# Nanobody variants against a CBS domain-containing protein

The target is a CBS domain-containing protein: MHSLKVKDYMTLQAVTFNKDMSLTAALDKVMQSVTLGGPVIDENEKVVGYLSEQDLLDELVKASYHCHDTHTVEECMHDDVLSVSPDMSIIELADMMKIGKPKMYPVVDDKEKLVGMITRRDVLRAIGKSLNECFQHPV

Starting nanobody, numbered sequentially along its chain: EVQLVESGGGLVQPGGSLTLSCAASGFTFSVAIMAWYRQAPGKKRELVAIILGSGTTEYMDSVKGRFTISRDNAKNSVYLQMNSLRAEDTAVYYCAAIPGSIPYWSWGQGTLVTVSS

Predicted structure:
Amino acid sequence: MHSLKVKDYMTLQAVTFNKDMSLTAALDKVMQSVTLGGPVIDENEKVVGYLSEQDLLDELVKASYHCHDTHTVEECMHDDVLSVSPDMSIIELADMMKIGKPKMYPVVDDKEKLVGMITRRDVLRAIGKSLNECFQHPV
Amino acid sequence: EVQLVESGGGLVQPGGSLTLSCAASGFTFSVAIMAWYRQAPGKKRELVAIILGSGTTEYMDSVKGRFTISRDNAKNSVYLQMNSLRAEDTAVYYCAAIPGSIPYWSWGQGTLVTVSS
Repeated sequence: MHSLKVKDYMTLQAVTFNKDMSLTAALDKVMQSVTLGGPVIDENEKVVGYLSEQDLLDELVKASYHCHDTHTVEECMHDDVLSVSPDMSIIELADMMKIGKPKMYPVVDDKEKLVGMITRRDVLRAIGKSLNECFQHPV
Repeated sequence: EVQLVESGGGLVQPGGSLTLSCAASGFTFSVAIMAWYRQAPGKKRELVAIILGSGTTEYMDSVKGRFTISRDNAKNSVYLQMNSLRAEDTAVYYCAAIPGSIPYWSWGQGTLVTVSS
């Protein structure tokens, strides 16, 4: 039995954006992925922001009323992202995902480089595996 | 609207103590992640302490044993007790919250703490 770590359960396939991307291009990426929002990364894959589905909805509805070009991701993103370490314990992270808290977090290394995303579903998968192991080898 | 109002900053001598307070409104405080950040002149804003809705806390290494974050859900308030203050603790201190389901911080205006002889 060993500590459950974020890096062992995180997903690598969440949607990402670039600062210079138009919101219509961001929408196209979202339509091709399983997530509706995600981190914004720079050329070095560092997390520089977060664009939520609500941000997209709000801005694209405004663009449709006015028939204007959309803004860029940088103009609409949130700059101050709470990310987690790949070495963080899953049990510690679970407390950060309870009701009223975020359901997913960017995972960044010591250089703020995006290395994955961790979702509430990933955390549940990790805990479920641990419980099965515990029940098979009760100590 | 999310609002975070810090108070309690001031001038203190090395070895002294201060208590910072942050009054919060506009979100469900009792479940929110709350934190204190600080920013010294010419430096990046850095996480000082974080407290979860459960009461679980984490601290940056340089303040462990000296600073204590706490919350009072009845008063929608978070506190930072700062003891054994050092000159390097001089900074603007910011209250921060994750008010909902998206992982980004909302900020207060900040309160200045100066530790000087």

Every structure here is predicted, and every binding outcome is computed from those structures rather than measured.

## The CDR2 and CDR3 contacts

Do L52→H, I102→L and W105→V together impair the nanobody's binding to the target?

Prediction: Yes, binding is greatly impaired. In the starting design, binder L52 rests on target D95 and M96, binder I102 on target Y50 and S52, and binder W105 on target D80 and L82. The variant cannot be placed reliably, and with all three patches altered, no single change can be blamed.

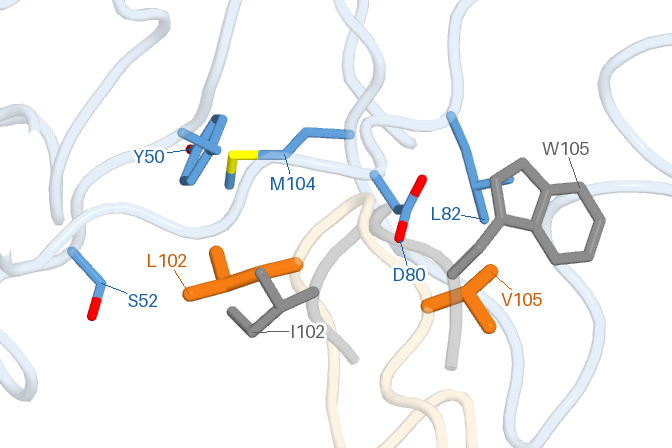
I102→L and W105→V near target Y50, S52, D80 and L82, with old side chains gray, new ones orange and target residues blue. Here and below, any dashes link polar atoms that lie close in one sampled model; a bond that most other predictions lack is treated as absent in the text.

Does G53→D hurt the starting design's binding?

Prediction: No, it helps greatly. Binder G53, in CDR2, only grazes target K101, whereas aspartate forms a salt bridge with it. Giving that positive lysine a negative partner probably accounts for the gain. This variant becomes the running best.

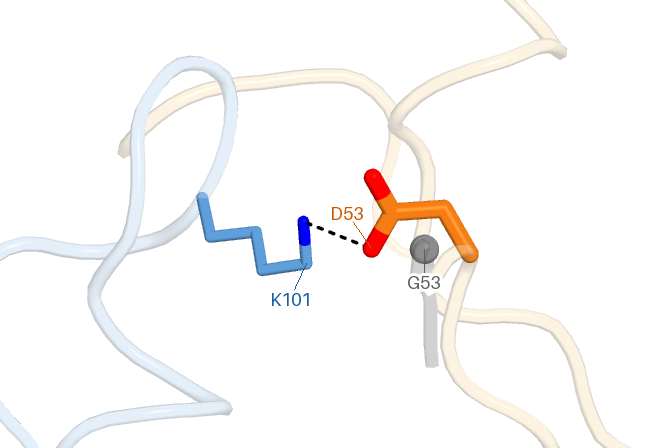
G53→D beside target K101.

If D53→G, I98→Y and I102→N were made in the running best, would binding suffer?

Prediction: Yes, it would suffer badly, and no dependable complex emerges. Returning to glycine gives up the salt bridge. The other changes may add to the damage: tyrosine brings bulk where binder I98 meets target L82 and P102, and asparagine replaces a hydrophobic partner of target Y50 with a polar one.

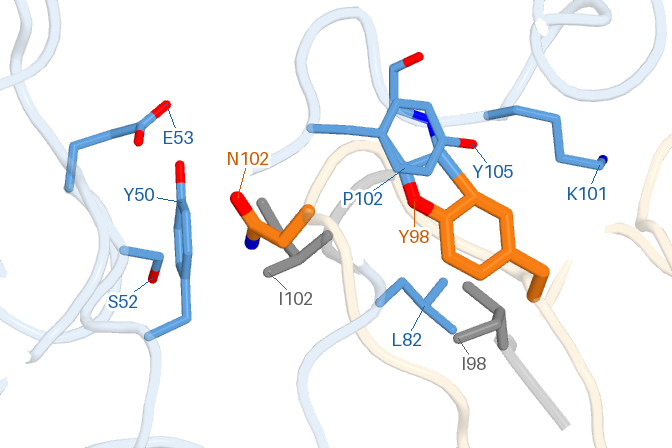
I98→Y and I102→N near target Y50, S52, L82 and P102.

Does P103→L impair binding to the target?

Prediction: Yes, severely. Binder P103 nestles against target Y50, P102 and Y105, and its backbone hydrogen-bonds to that of target L82. The leucine variant has no trustworthy placement. Proline stacks well on aromatic rings and restricts the backbone, so its loss may cost both fit and loop shape.

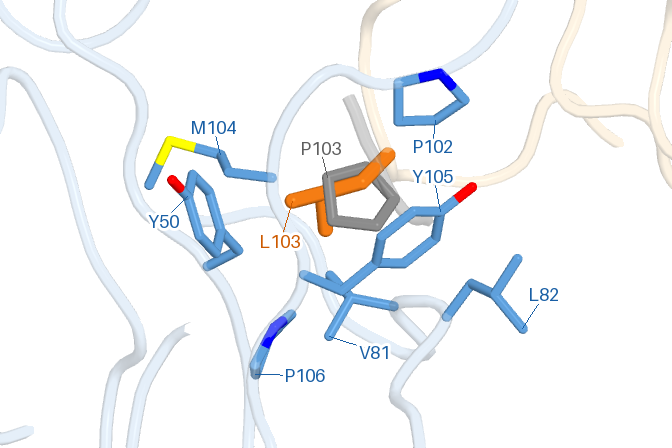
P103→L among target Y50, L82, P102 and Y105.

Does combining L52→Y, I102→V and Y104→L hurt binding?

Prediction: Yes, it hurts a great deal. The changes enlarge the side chain facing target D95 and M96, shorten the one facing target Y50 and S52, and remove the aromatic ring lying against target H78. The new contacts are uncertain, and any of the three could be responsible.

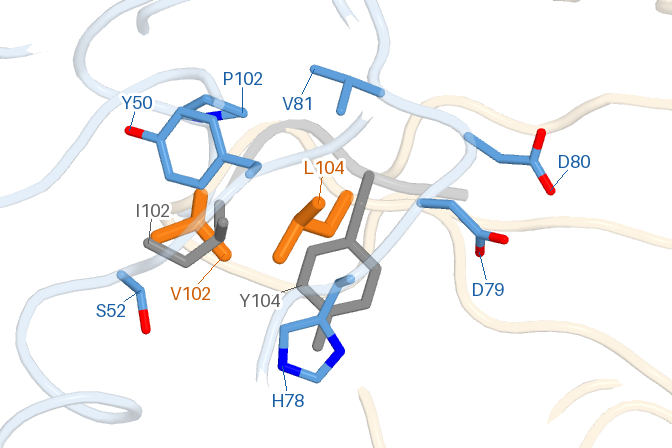
Y104→L and I102→V near target Y50, S52 and H78.

## CDR1 and the backbone pairing of CDR3

If V31→T, I33→L and W105→L were made, would binding suffer?

Prediction: Yes, it would suffer. Binder T31 keeps the backbone hydrogen bond to target K101, with its packing moved from target G100 to I99. Binder residue 33 shifts from target K101 to L82. Binder L105 retains the backbone bond to target D80 but loses tryptophan's packing against D80 and L82. Losing that broad ring is a plausible cost, though this variant does not isolate it.

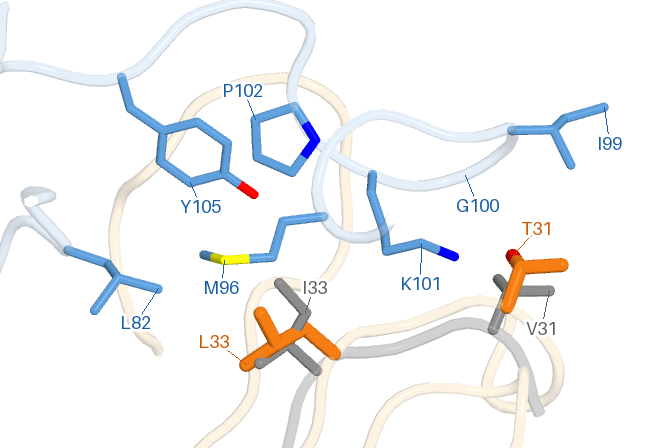
I33→L and V31→T near target L82, I99, G100 and K101.

Do L52→K, P103→F and W105→Y together impair binding?

Prediction: Yes, binding is heavily impaired, with no convincing bound arrangement. Lysine puts a charge where leucine touches target M96, phenylalanine replaces the compact proline beside target Y50, and tyrosine offers target D80 and L82 a smaller ring. Any attraction between the lysine and target D95 seems insufficient to rescue the combination.

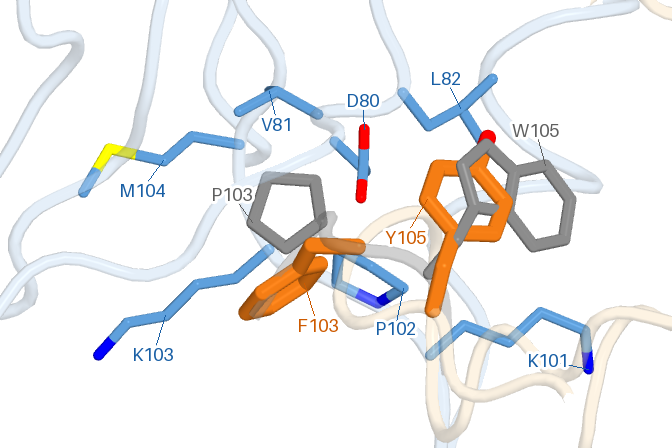
P103→F and W105→Y, laid onto the earlier design's pose, near target D80, L82 and P102.

Does P103→M hurt the nanobody's binding?

Prediction: Yes, it hurts. Methionine keeps proline's contacts, including the backbone bond, and adds packing against target L82, M104 and P106. Its surroundings rearrange: binder I102 loses target Y50 and S52, binder Y104 picks up Y50 and a hydrogen bond to the S52 backbone, and binder I50 reaches target L82. The flexible side chain seems to fit only by disturbing its neighbours, so extra contacts need not mean a better interface.

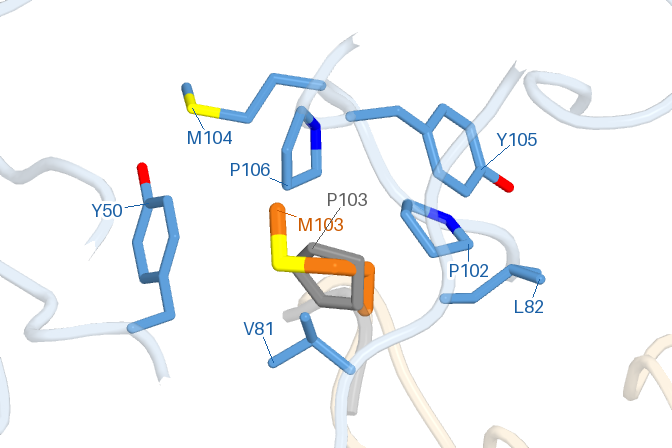
P103→M among target Y50, L82, P102, M104, Y105 and P106.

## The target surface from D95 to K103

If L52→G were made, would binding to the target suffer?

Prediction: Yes, it would suffer greatly. Binder L52 lies against D95 and M96 on a target helix. Glycine has no side chain to cover them and may also loosen CDR2. Where the variant would sit is unclear.

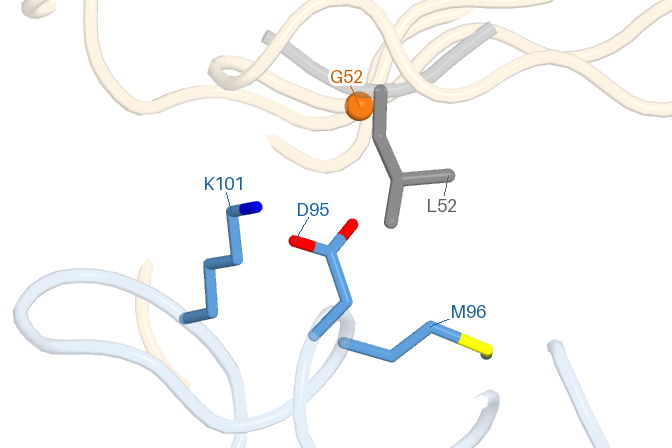
L52→G near target D95, M96 and K101.

Does L52→A impair binding?

Prediction: Yes, sharply, and again the complex is uncertain. Alanine restrains the backbone more than glycine does, so flexibility alone is an unlikely explanation for both results. More probably, the position needs leucine's nonpolar reach toward target M96.

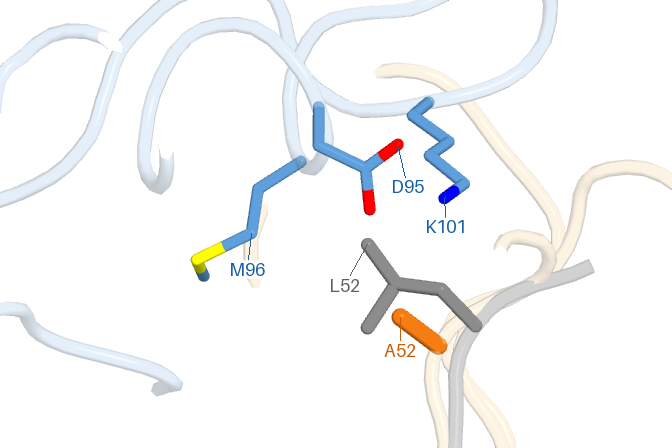
L52→A near target D95, M96 and K101.

Does S101→D hurt binding?

Prediction: No, binding is essentially unchanged. Serine and aspartate alike only brush target K101, P102 and K103. Despite the two lysines, no salt bridge appears, suggesting that an opposite charge needs suitable geometry as well as proximity. The change is not kept.

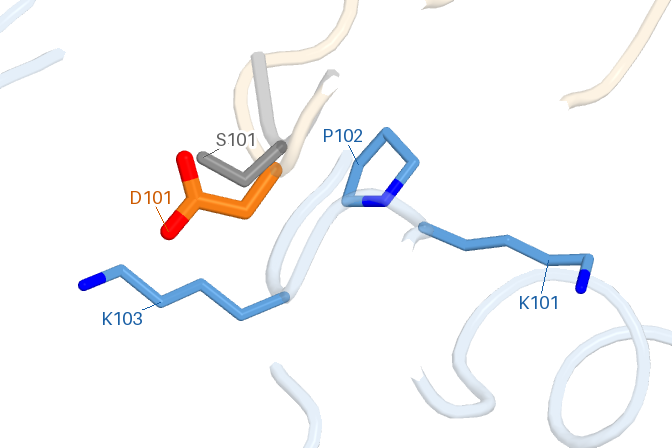
S101→D near target K101, P102 and K103.

If T56→Y were made, would binding suffer?

Prediction: No, it would hold about steady. Binder T56 hydrogen-bonds to target D95, which tyrosine merely skims, while binder S101 gains packing against target K103. Either the loss and gain offset each other or the bond is dispensable, perhaps because binder S54 also bonds to D95. The running best retains threonine.

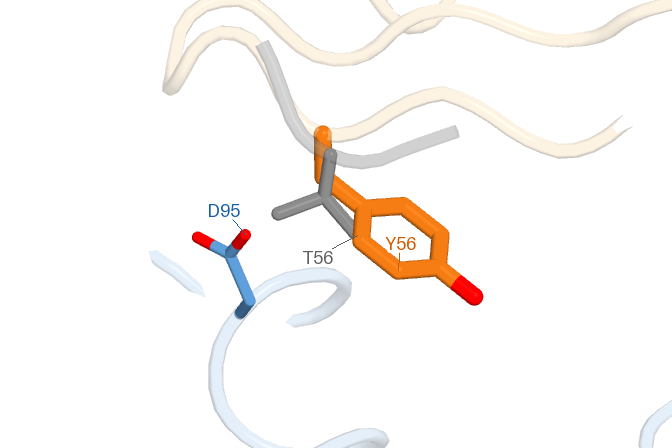
T56→Y beside target D95.

Does V31→T on its own impair binding?

Prediction: No, it improves binding. Threonine preserves the backbone hydrogen bond to target K101 and gives up valine's packing against target G100, so the contacts do not explain the gain. A similarly shaped but more polar side chain may suit this loop. The result suggests that the earlier setback involving V31→T stems from I33→L, W105→L or both. T31 joins D53 in the running best.

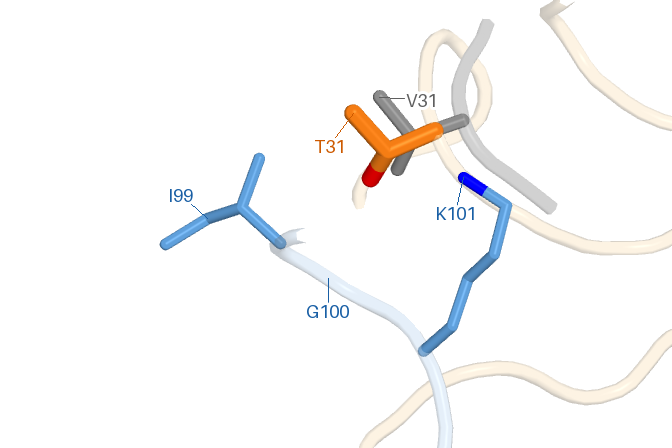
V31→T near target I99, G100 and K101.

## Side-chain packing in CDR3 and CDR1

Does combining S101→W, P103→F and W105→Y hurt binding?

Prediction: Yes, it hurts severely, leaving no reliable model of the complex. A large ring replaces the lightly engaged binder S101, and the side chains facing target Y50, D80 and L82 change too. Given the single changes at binder position 103, losing proline is a likely contributor, but its share cannot be separated.

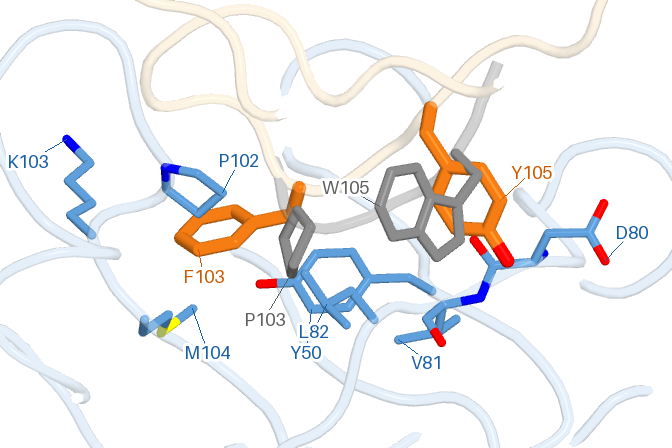
P103→F and W105→Y, laid onto the earlier design's pose, near target Y50, D80, L82 and P102.

If I33→Y were made, would binding suffer?

Prediction: Yes, by a wide margin. In the running best, binder I33 leans on target K101, the lysine that also pairs with binder D53. A long aromatic side chain may crowd this junction, although the variant's placement is too uncertain to show a clash.

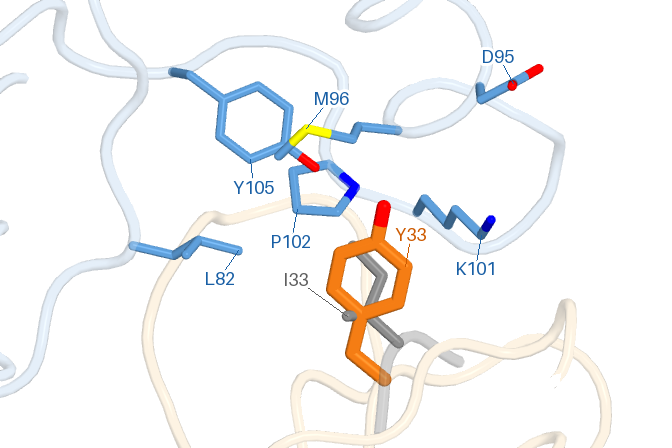
I33→Y near target L82, M96, K101 and P102.

Do I98→V, S101→M and Y104→H together impair binding?

Prediction: No, they improve it. Binder V98 keeps target P102 but lets go of L82. Binder M101 lies along target G100, K101 and K103, where serine makes little contact, and binder H104 maintains the contact with target H78. Elsewhere, binder I33 gains packing against target M96, and binder I102 against target H78. Methionine may suit the hydrocarbon stems of the lysines, but the credit belongs to the set. All three changes enter the running best.

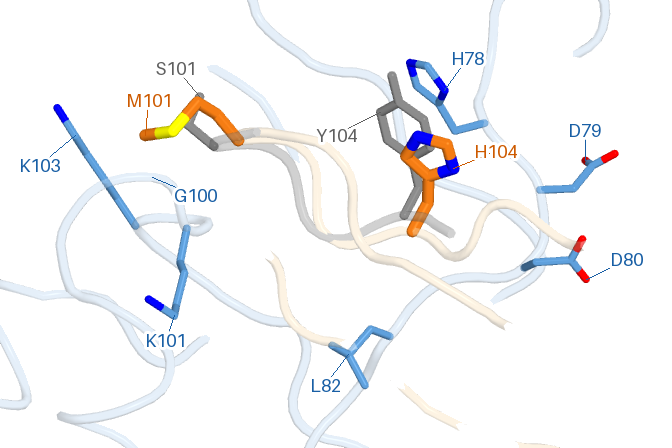
Y104→H and S101→M near target H78, G100, K101 and K103.

Does P103→Y hurt binding?

Prediction: Yes, it hurts greatly, and no credible placement is found. Although target Y50 and Y105 offer aromatic partners, tyrosine probably cannot match proline's compact fit or backbone constraint, the same limitation inferred for leucine and methionine.

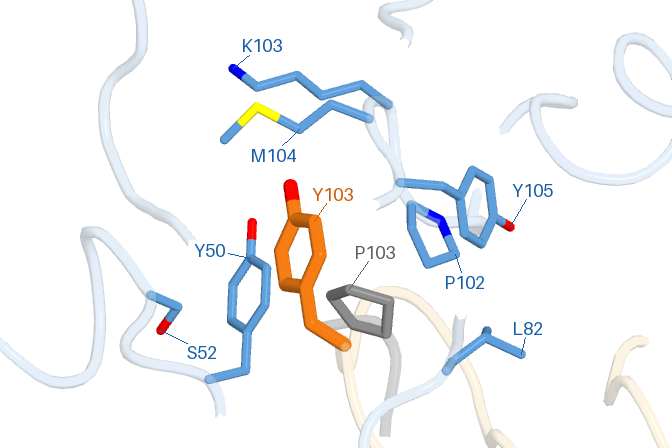
P103→Y among target Y50, L82, P102 and Y105.

If G100→S, P103→I and H104→Y were made in the binder, would binding suffer?

Prediction: Yes, it would suffer heavily, and the new contacts are unresolved. Binder G100 hardly meets the target, though it may help CDR3 turn. Tyrosine at binder position 104 already sits against target H78 in earlier designs. Replacing proline is therefore the leading suspect, although G100→S is never tested alone.

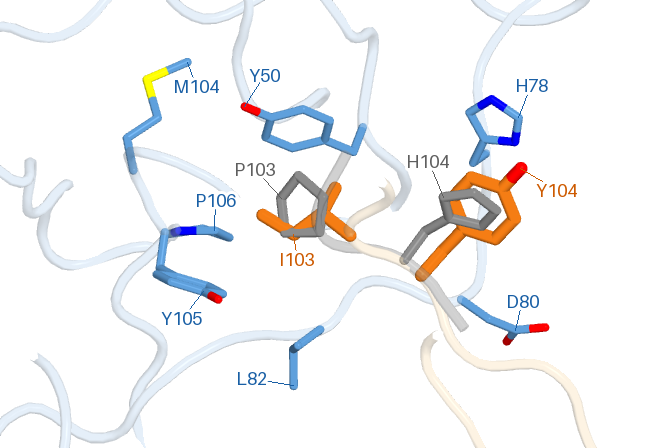
P103→I and H104→Y near target Y50, H78, L82 and Y105.

## The whole interface

The best design overall carries V31→T, G53→D, I98→V, S101→M and Y104→H. Its interface is modelled with confidence, and it is predicted to bind far better than the start.

Its sequence: EVQLVESGGGLVQPGGSLTLSCAASGFTFSTAIMAWYRQAPGKKRELVAIILDSGTTEYMDSVKGRFTISRDNAKNSVYLQMNSLRAEDTAVYYCAAVPGMIPHWSWGQGTLVTVSS

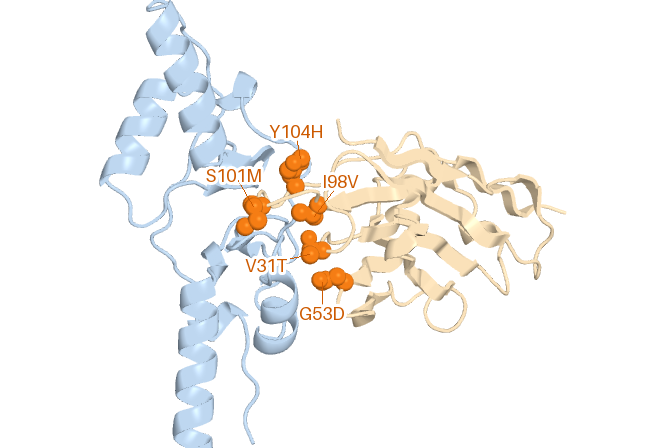
The final complex, with the target pale blue, the binder pale orange and side chains that differ from the start as orange spheres.

In CDR3, the predictions favor proline at binder position 103, seated against target Y50, P102 and Y105. Binder P103 and W105 pair backbones with target L82 and D80, respectively, and framework W107 adds a hydrogen bond to D80. The favored design also has a hydrophobic I102, a ring at 104, a broad W105, a compact V98 and a long, nonpolar M101, although none of these choices is tested in isolation.

In CDR2 and CDR1, the predictions favor leucine at 52 over target D95 and M96, aspartate at 53 to pair with target K101, threonine at 31 and an aliphatic isoleucine at 33. Binder D53 lies close to target D95, and binder E58 to target E92, so further negative charge there may be unwelcome. Binder positions 56 and 101 appear more forgiving.

The changes to avoid, by these predictions, are replacing binder P103, shrinking L52, giving up the D53 salt bridge and putting a bulky ring at position 33.